# Substitutions in a minibinder against a bacterial DUF4019 domain-containing protein

The target is a bacterial DUF4019 domain-containing protein.

Target sequence: MKTILTFVAAAFLYSATPSFGADQQTEIIKQAQTAAVAWMALTDAGKYGESWERAGTFFKTGISKNTWETGIRSLRAPLGGVKTRELKSTEYATTLPGAPDGEYVVIRYETQFENKKSAVETITPMREKDGSWKVSGYFIR

Starting binder: MSERERRKRENRRLYNKAYKRLEEVTKMLIEGGGRMSKEEIMELVDEISELFEKFFVYLMRSQ

Structure prediction before any mutation:
């Protein structure tokens, strides 16, 4: 049983290797990570309602603003502030098991909070129909 | 019904269960947190963390 999103990006890394494809995937990952960092700044500042407003379509249709705010506040408040956050991995995928086809970047950070010395934040931007990247999932282990 | 559709229905059921439990746990913390030990609070916080992981996975897979 898998407790974390399956990393299927390996198939994309082994496809035909024109130099354009590798550079393009790197740029895609950079764009998604930029969106993730901007979004996490909202939760880091306790702006949980705004983090819901700025989230992607699947996120907003899947959880009410109130349920998100109360849940994420209940999760983050006892942890305290972020002390360090270091990029651990990025995985670009166009398919995820069971999920709709689309463009996803699964991003993981090794994060130290004031009250939790070793945590892994998983944040998944998804490309919207307008081409922008918006967060479709966030959790802390 | 196809296997894919059956899987989507199961993930929808799991999504609904996770969503309901998330609401229950957050309510317990909001309403009863002042009467809880730090250990009890952190156990519920850990459950919220697990529920968010499951919730977003099930939500995506129910599409």
């Amino acid at each position: 049983m898998k407790t974390i999103l399956t990393f299927v990006a390996a198939a994309f890394l082994y496809s035909a290797t024109p130099s354009f494809g590798a550079d393009q995937q790197t740029e895609i990952i950079k764009q998604a990570q930029t969106a993730a960092v901007a979004w996490m700044a909202l939760t880091d500042a306790g702006k949980y309602g705004e983090s819901w407003e700025r989230a992607g379509t699947f996120f907003k249709t899947g959880i009410s603003k109130n349920t998100w705010e109360t849940g994420i506040r209940s999760l983050r408040a006892p942890l305290g502030g972020v002390k360090t956050r270091e990029l651990k991995s990025t995985e670009y995928a166009t398919t995820l098991p069971g999920a709709p086809d689309g463009e996803y970047v699964v991003i993981r950070y090794e994060t130290q909070f004031e009250n939790k010395k070793s945590a892994v934040e998983t944040i998944t931007p998804m490309r919207e129909k307008d081409g922008s990247w918006k967060v479709s999932g966030y959790f802390i282990r | 019904m196809s296997e894919r559709e059956r899987r989507k229905r199961e993930n929808r059921r799991l999504y609904n269960k996770a969503y309901k439990r998330l609401e229950e746990v957050t309510k317990m913390l909001i309403e009863g947190g002042g009467r809880m030990s730090k250990e009890e609070i952190m156990e519920l916080v850990d459950e919220i963390s697990e529920l968010f992981e499951k919730f977003f996975v099930y939500l995506m897979r129910s599409q």

Every structure and outcome here is a computed prediction, with nothing measured at the bench.

## Mutant 1: E23F

Q: Glu23, on the binder's first helix, hydrogen-bonds to target Thr67. What happens when it becomes phenylalanine?

A: Predicted binding is greatly reduced, so the starting design remains the incumbent, the best so far. Phe23 finds no lasting partner, and nearby binder Tyr19 loses its contacts with target Ile63 and the Ser64 backbone. New contacts on the second helix do not compensate. A ring that cannot hydrogen-bond probably suits this polar spot poorly.

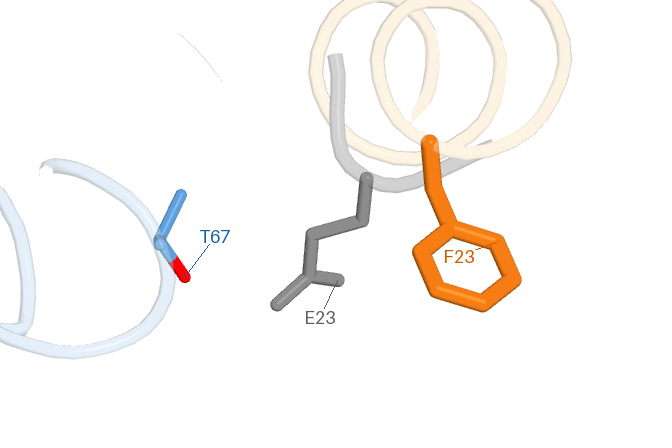
E23F beside target Thr67, with the old side chain gray, the new one orange and target residues blue. Dashes in these pictures mark polar contacts in a single prediction; a bond that most other predictions lack is treated as absent in the text.

## Mutant 2: L22V

Q: Leu22, on the binder's first helix, only grazes target Ile63 and Thr67. How does valine compare?

A: The mutant is a far poorer predicted binder and is dropped. Val22 makes no consistent target contact, binder Phe56 loses target Trp68 and Tyr138, and binder Arg61 loses its bond to target Pro97. Valine is shorter and less suited to helices, so it may disturb how the two helices sit together.

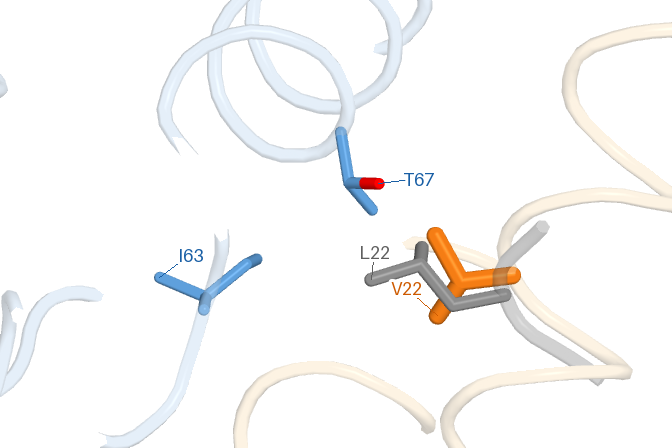
L22V with target Ile63 and Thr67.

## Mutant 3: I48Y

Q: Ile48, on the binder's second helix, rests against target Ser74. What does tyrosine do here?

A: It is predicted to weaken binding severely, and the incumbent stays. The binder can no longer be placed reliably on the target, so there are no new contacts to interpret. A large ring with a polar tip may not fit against the target's helix.

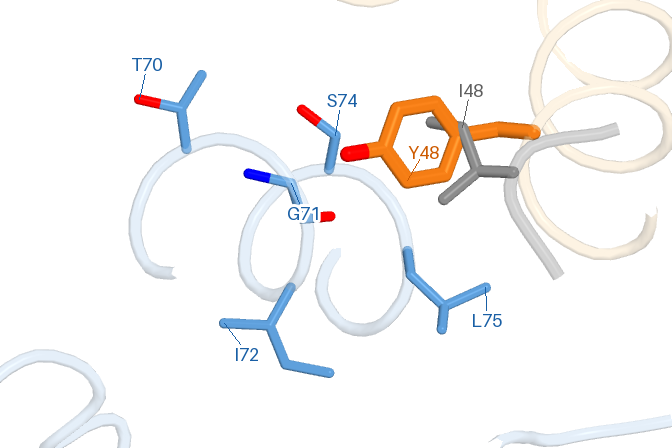
I48Y with target Thr70, Gly71, Ile72, Ser74 and Leu75.

## Mutant 4: I48F+E53G

Q: Binder Ile48 touches target Ser74, while Glu53, on the same binder helix, lies against target Phe139 and forms a salt bridge with Arg141. What if they become phenylalanine and glycine?

A: The pair is expected to hurt badly and is not kept. No trustworthy complex emerges. A ring at 48 may again crowd the interface, while glycine removes a charge and can loosen a helix, but the two effects cannot be separated.

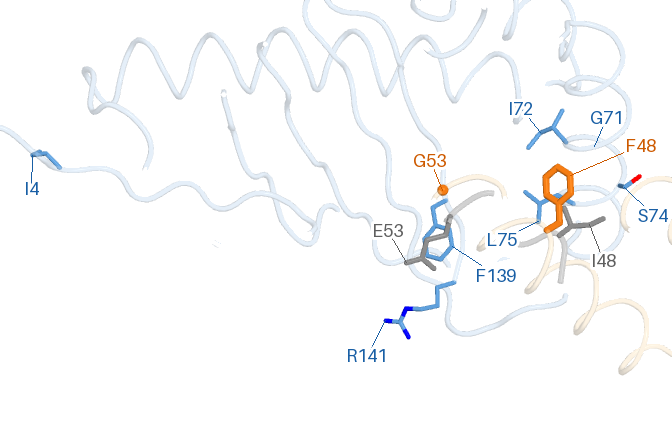
I48F+E53G with target residues including Ser74, Leu75, Phe139 and Arg141.

## Mutant 5: R7V+R61S

Q: Arg7, on the binder's first helix, brushes target Gly98. Arg61, on its second, lies against that glycine and hydrogen-bonds to the backbone of target Pro97. How do valine and serine fare in their places?

A: Predicted binding is reduced, and both arginines stay. Val7 has no stable target contact. Ser61 still meets Gly98 but lacks the backbone bond, and binder Tyr15 stops packing against target Gly62. Serine's short reach is a plausible cause, though neither substitution is tested alone.

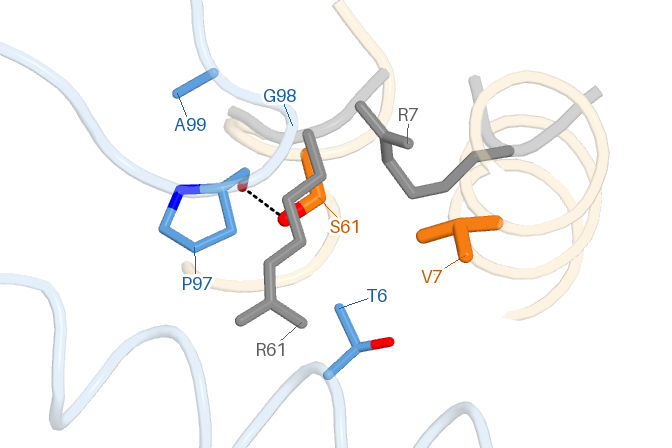
R7V+R61S with target Thr6, Pro97, Gly98 and Ala99.

## Mutant 6: F52A

Q: Phe52, in the middle of the binder's second helix, sits against target Trp68, Gly71, Ile72 and Leu75. What is the effect of alanine?

A: This is a much poorer predicted binder, so Phe52 is retained. The mutant's position on the target is uncertain. The ring probably fills a hydrophobic hollow over Gly71, which has no side chain, and a methyl group would leave that space mostly empty.

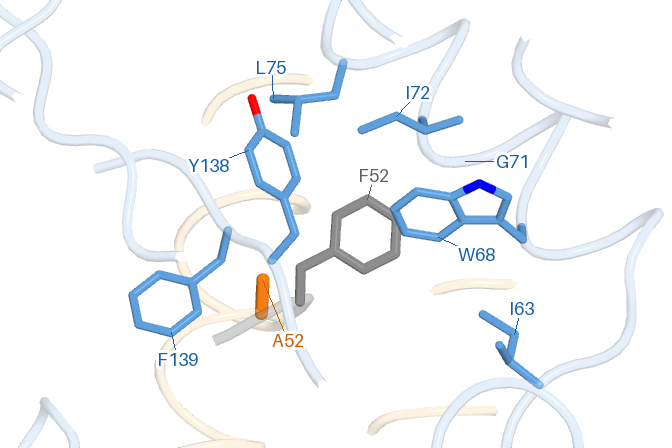
F52A overlaid on the earlier design's pose, with target residues including Trp68, Gly71, Ile72 and Leu75.

## Mutant 7: Y19W

Q: Tyr19, on the binder's first helix, touches target Ile63 and Thr67 and hydrogen-bonds to Thr67 and to the side chain and backbone of Ser64. How does tryptophan compare?

A: Predicted binding falls sharply, and the incumbent holds. Trp19 keeps only the packing against Thr67. Binder Glu23 also loses its hydrogen bond, and binder Tyr15 and Phe56 lose some packing, although Asp46 and Ile48 on the binder gain contacts. Tyrosine's hydroxyl likely supports a polar network that the bulkier ring cannot reproduce.

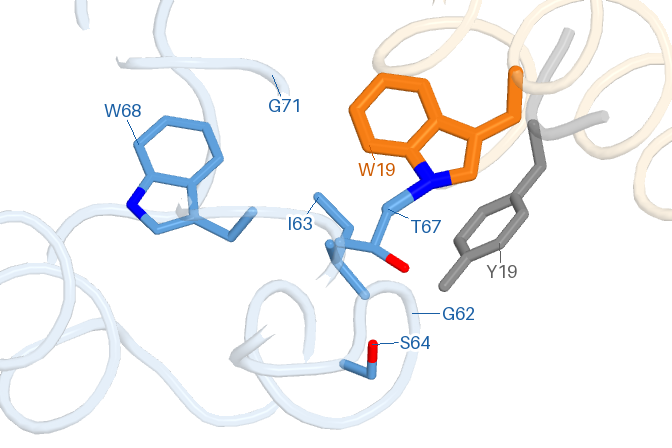
Y19W with target residues including Ile63, Ser64 and Thr67.

## Mutant 8: L59F

Q: Leu59, near the end of the binder's second helix, contacts target Gly62. What follows from making it phenylalanine?

A: The substitution is predicted to strengthen binding, and this mutant becomes the incumbent. Binder Phe59 keeps Gly62 and also reaches target Phe58 and Thr61. Elsewhere, binder Leu22 settles against target Thr67, while binder Phe56 loses target Ser136 and Tyr138. The broader ring probably helps by covering more of the target's helix.

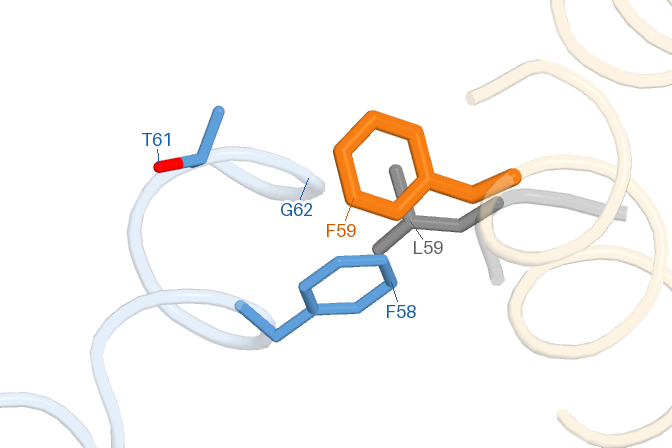
L59F with target Phe58, Thr61 and Gly62.

## Mutant 9: I41V

Q: Ile41, early in the binder's second helix, makes glancing contact with target Pro78. What does valine change?

A: Predicted binding is essentially unchanged, and Ile41 stays. Val41 meets Pro78 just as lightly, suggesting that one methyl group matters little at this edge of the interface.

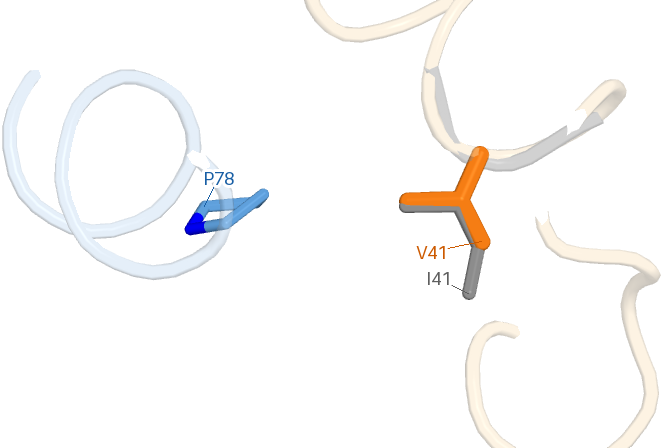
I41V with target Pro78.

## Mutant 10: F59Y

Q: Binder Phe59 lies across target Phe58, Thr61 and Gly62. What happens when tyrosine adds a hydroxyl to the ring?

A: The two are about equal as predicted binders, so the incumbent stands. Tyr59 keeps the packing and hydrogen-bonds to Thr61, while binder Gln63 loses target Phe58. The new bond may only repay the cost of taking the hydroxyl away from water.

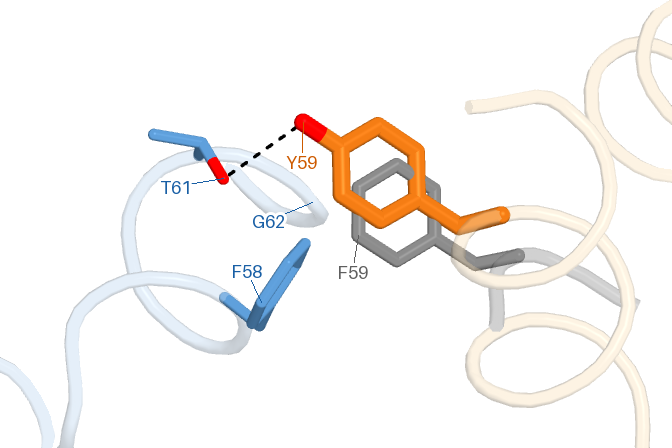
F59Y with target Phe58, Thr61 and Gly62.

## Mutant 11: I48L

Q: Binder Ile48 leans on target Ser74. How does its isomer leucine fare?

A: Predicted binding is improved, and I48L joins L59F in the incumbent. Leu48 touches both Ser74 and target Leu75. Binder Thr26 gains target Gly71 and binder Leu29 gains Ser74, while binder Leu22 and Val45 let go of target Thr67 and Leu75, respectively. Moving the side chain's branch outward may let the helices settle more snugly in this design.

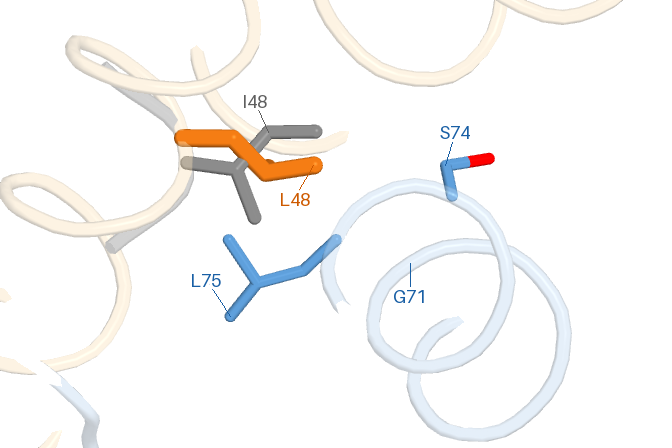
I48L with target Gly71, Ser74 and Leu75.

## Mutant 12: F59Y

Q: With Leu48 in the binder, its Phe59 still contacts target Phe58, Thr61 and Gly62. What does tyrosine do in this setting?

A: It is expected neither to help nor to hurt, and is not adopted. Tyr59 again adds a hydrogen bond to Thr61, while binder Arg61 loses its bond to the backbone of target Pro97. The ring common to both residues seems to be what counts.

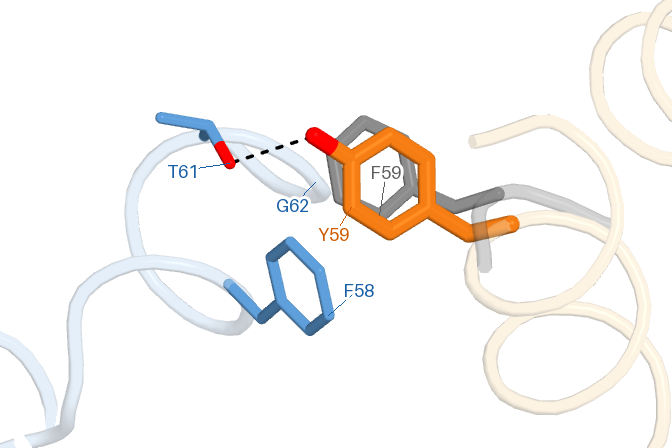
F59Y beside target Phe58, Thr61 and Gly62.

## Mutant 13: S49G+F55V

Q: On the binder's second helix, Ser49 hydrogen-bonds to the backbone of target Ile140, and Phe55 rests on target Gly62 and Ile63. What comes of changing them to glycine and valine?

A: The mutant is a better predicted binder, and both substitutions enter the incumbent. Gly49 only skims target Leu75, Phe139, Ile140 and Arg141, and Val55 hardly reaches Gly62. However, binder Asp46 and Glu50 now form salt bridges with target Lys116 and Arg141, respectively, and binder Val45 meets target Leu79. Smaller side chains may let the helix shift toward these partners, although neither substitution can be credited alone.

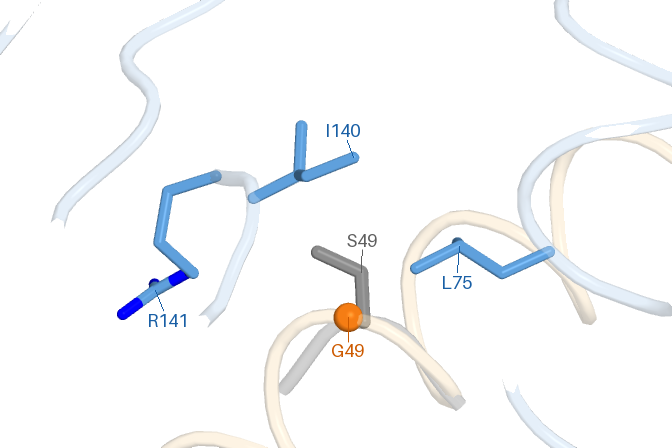
S49G with target Leu75, Ile140 and Arg141.

## Mutant 14: T26E+D46Q

Q: Thr26, on the binder's first helix, contacts target Thr70 and Gly71, and Asp46, on its second, pairs with target Lys116. How do glutamate at 26 and glutamine at 46 fare?

A: Together they are predicted to weaken binding greatly, and the incumbent is kept. The complex is too uncertain to show contacts. Glutamate may force a charge into a tight space, and neutral glutamine cannot form the salt bridge; either or both could be responsible.

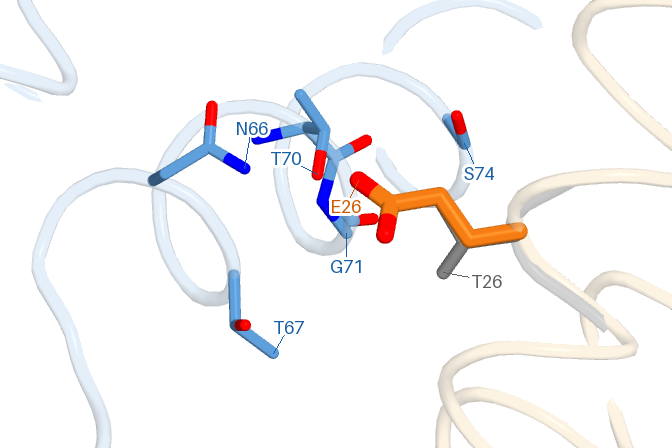
T26E overlaid on the earlier design's pose, with target residues including Thr70, Gly71 and Ser74.

## Mutant 15: M60L

Q: Met60, late in the binder's second helix, sits among target Phe58, Ala99 and Tyr104. What is the effect of leucine?

A: Predicted binding stays about level, so Met60 remains. Leu60 keeps those partners and adds target Pro100. This patch appears to accept either medium-sized hydrophobic side chain.

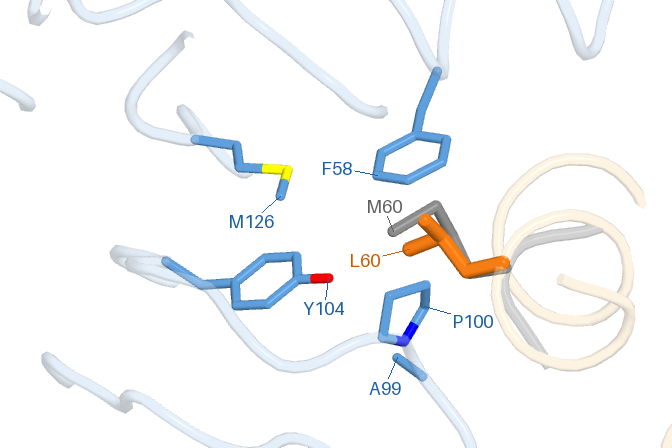
M60L with target Phe58, Ala99, Pro100, Tyr104 and Met126.

## Mutant 16: F59Y

Q: The binder now carries Gly49 and Val55, and its Phe59 still covers target Phe58, Thr61 and Gly62. How does tyrosine compare here?

A: Once more, predicted binding is about the same, and phenylalanine stays. Tyr59 repeats the packing and the hydrogen bond to Thr61. The same result in three backgrounds suggests that this bond adds little overall.

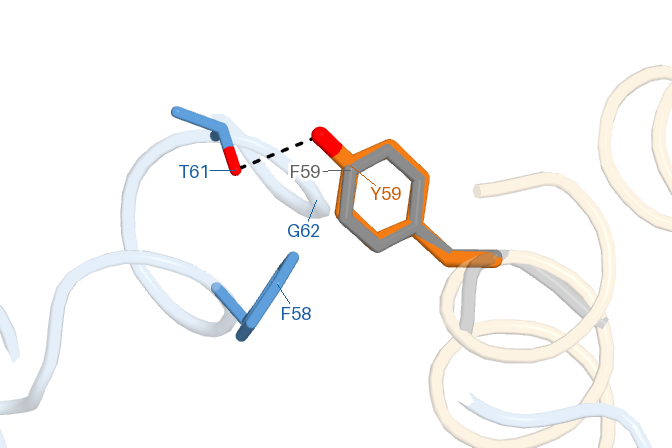
F59Y alongside target Phe58, Thr61 and Gly62.

## Mutant 17: L48I

Q: Binder Leu48 contacts target Ser74 and Leu75. What happens when it returns to isoleucine?

A: The reversal leaves predicted binding roughly unchanged, and Leu48 is kept. Ile48 touches only Ser74, which binder Leu29 no longer reaches. Meanwhile, binder Val45 regains Leu75, and binder Leu22 and Glu23 pack against target Thr67. Leucine's earlier advantage thus seems to depend on its surroundings, which now include S49G+F55V.

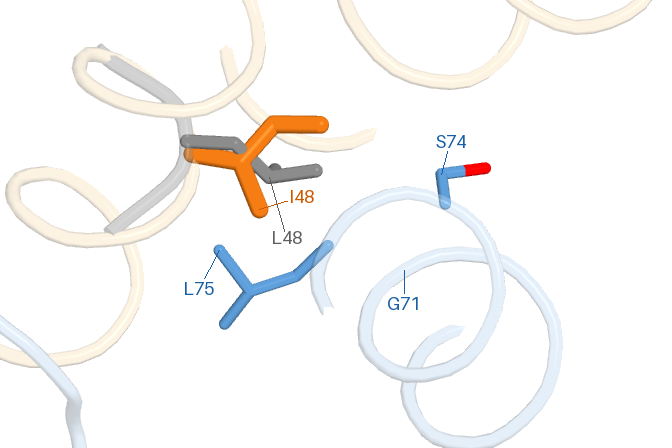
L48I with target Gly71, Ser74 and Leu75.

## The final design: I48L+S49G+F55V+L59F

The best design overall is mutant 13, a far better predicted binder than the starting design, with a confidently modelled interface.

Final binder: MSERERRKRENRRLYNKAYKRLEEVTKMLIEGGGRMSKEEIMELVDELGELFEKVFVYFMRSQ

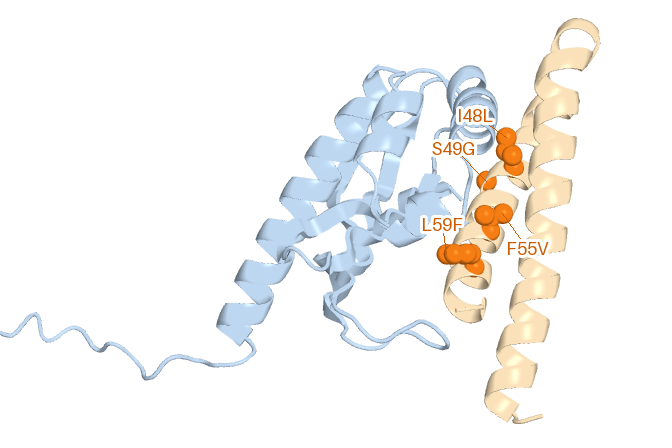
The whole final complex, with the target pale blue, the binder pale orange and side chains that differ from the start as orange spheres.

## What this target wants from a binder

The predictions favor a hydrophobic face on the binder's second helix. At its center, Phe52 lies against target Ile63, Trp68, Gly71, Ile72 and Leu75. Binder Phe56 packs alongside, though it is never varied. Position 59 does better with a ring over target Phe58, Thr61 and Gly62, either phenylalanine or tyrosine, and position 60 accepts methionine or leucine. Position 48 suits leucine or, in the final background, isoleucine. Smaller residues at 49 and 55 are favored as a pair.

Around this core, the predictions favor specific polar partners. Binder Tyr19 hydrogen-bonds to target Ser64 and Thr67, binder Glu23 to target Thr67, and binder Arg61 to the backbone of target Pro97. Acidic residues at binder positions 46, 50 and 53 face target Lys116 and Arg141.

The substitutions expected to hurt include alanine at 52, tyrosine at 48, tryptophan at 19 and phenylalanine at 23, as well as the pairs I48F+E53G, R7V+R61S and T26E+D46Q. The predictions also favor leucine over valine at 22, even though that position hardly meets the target.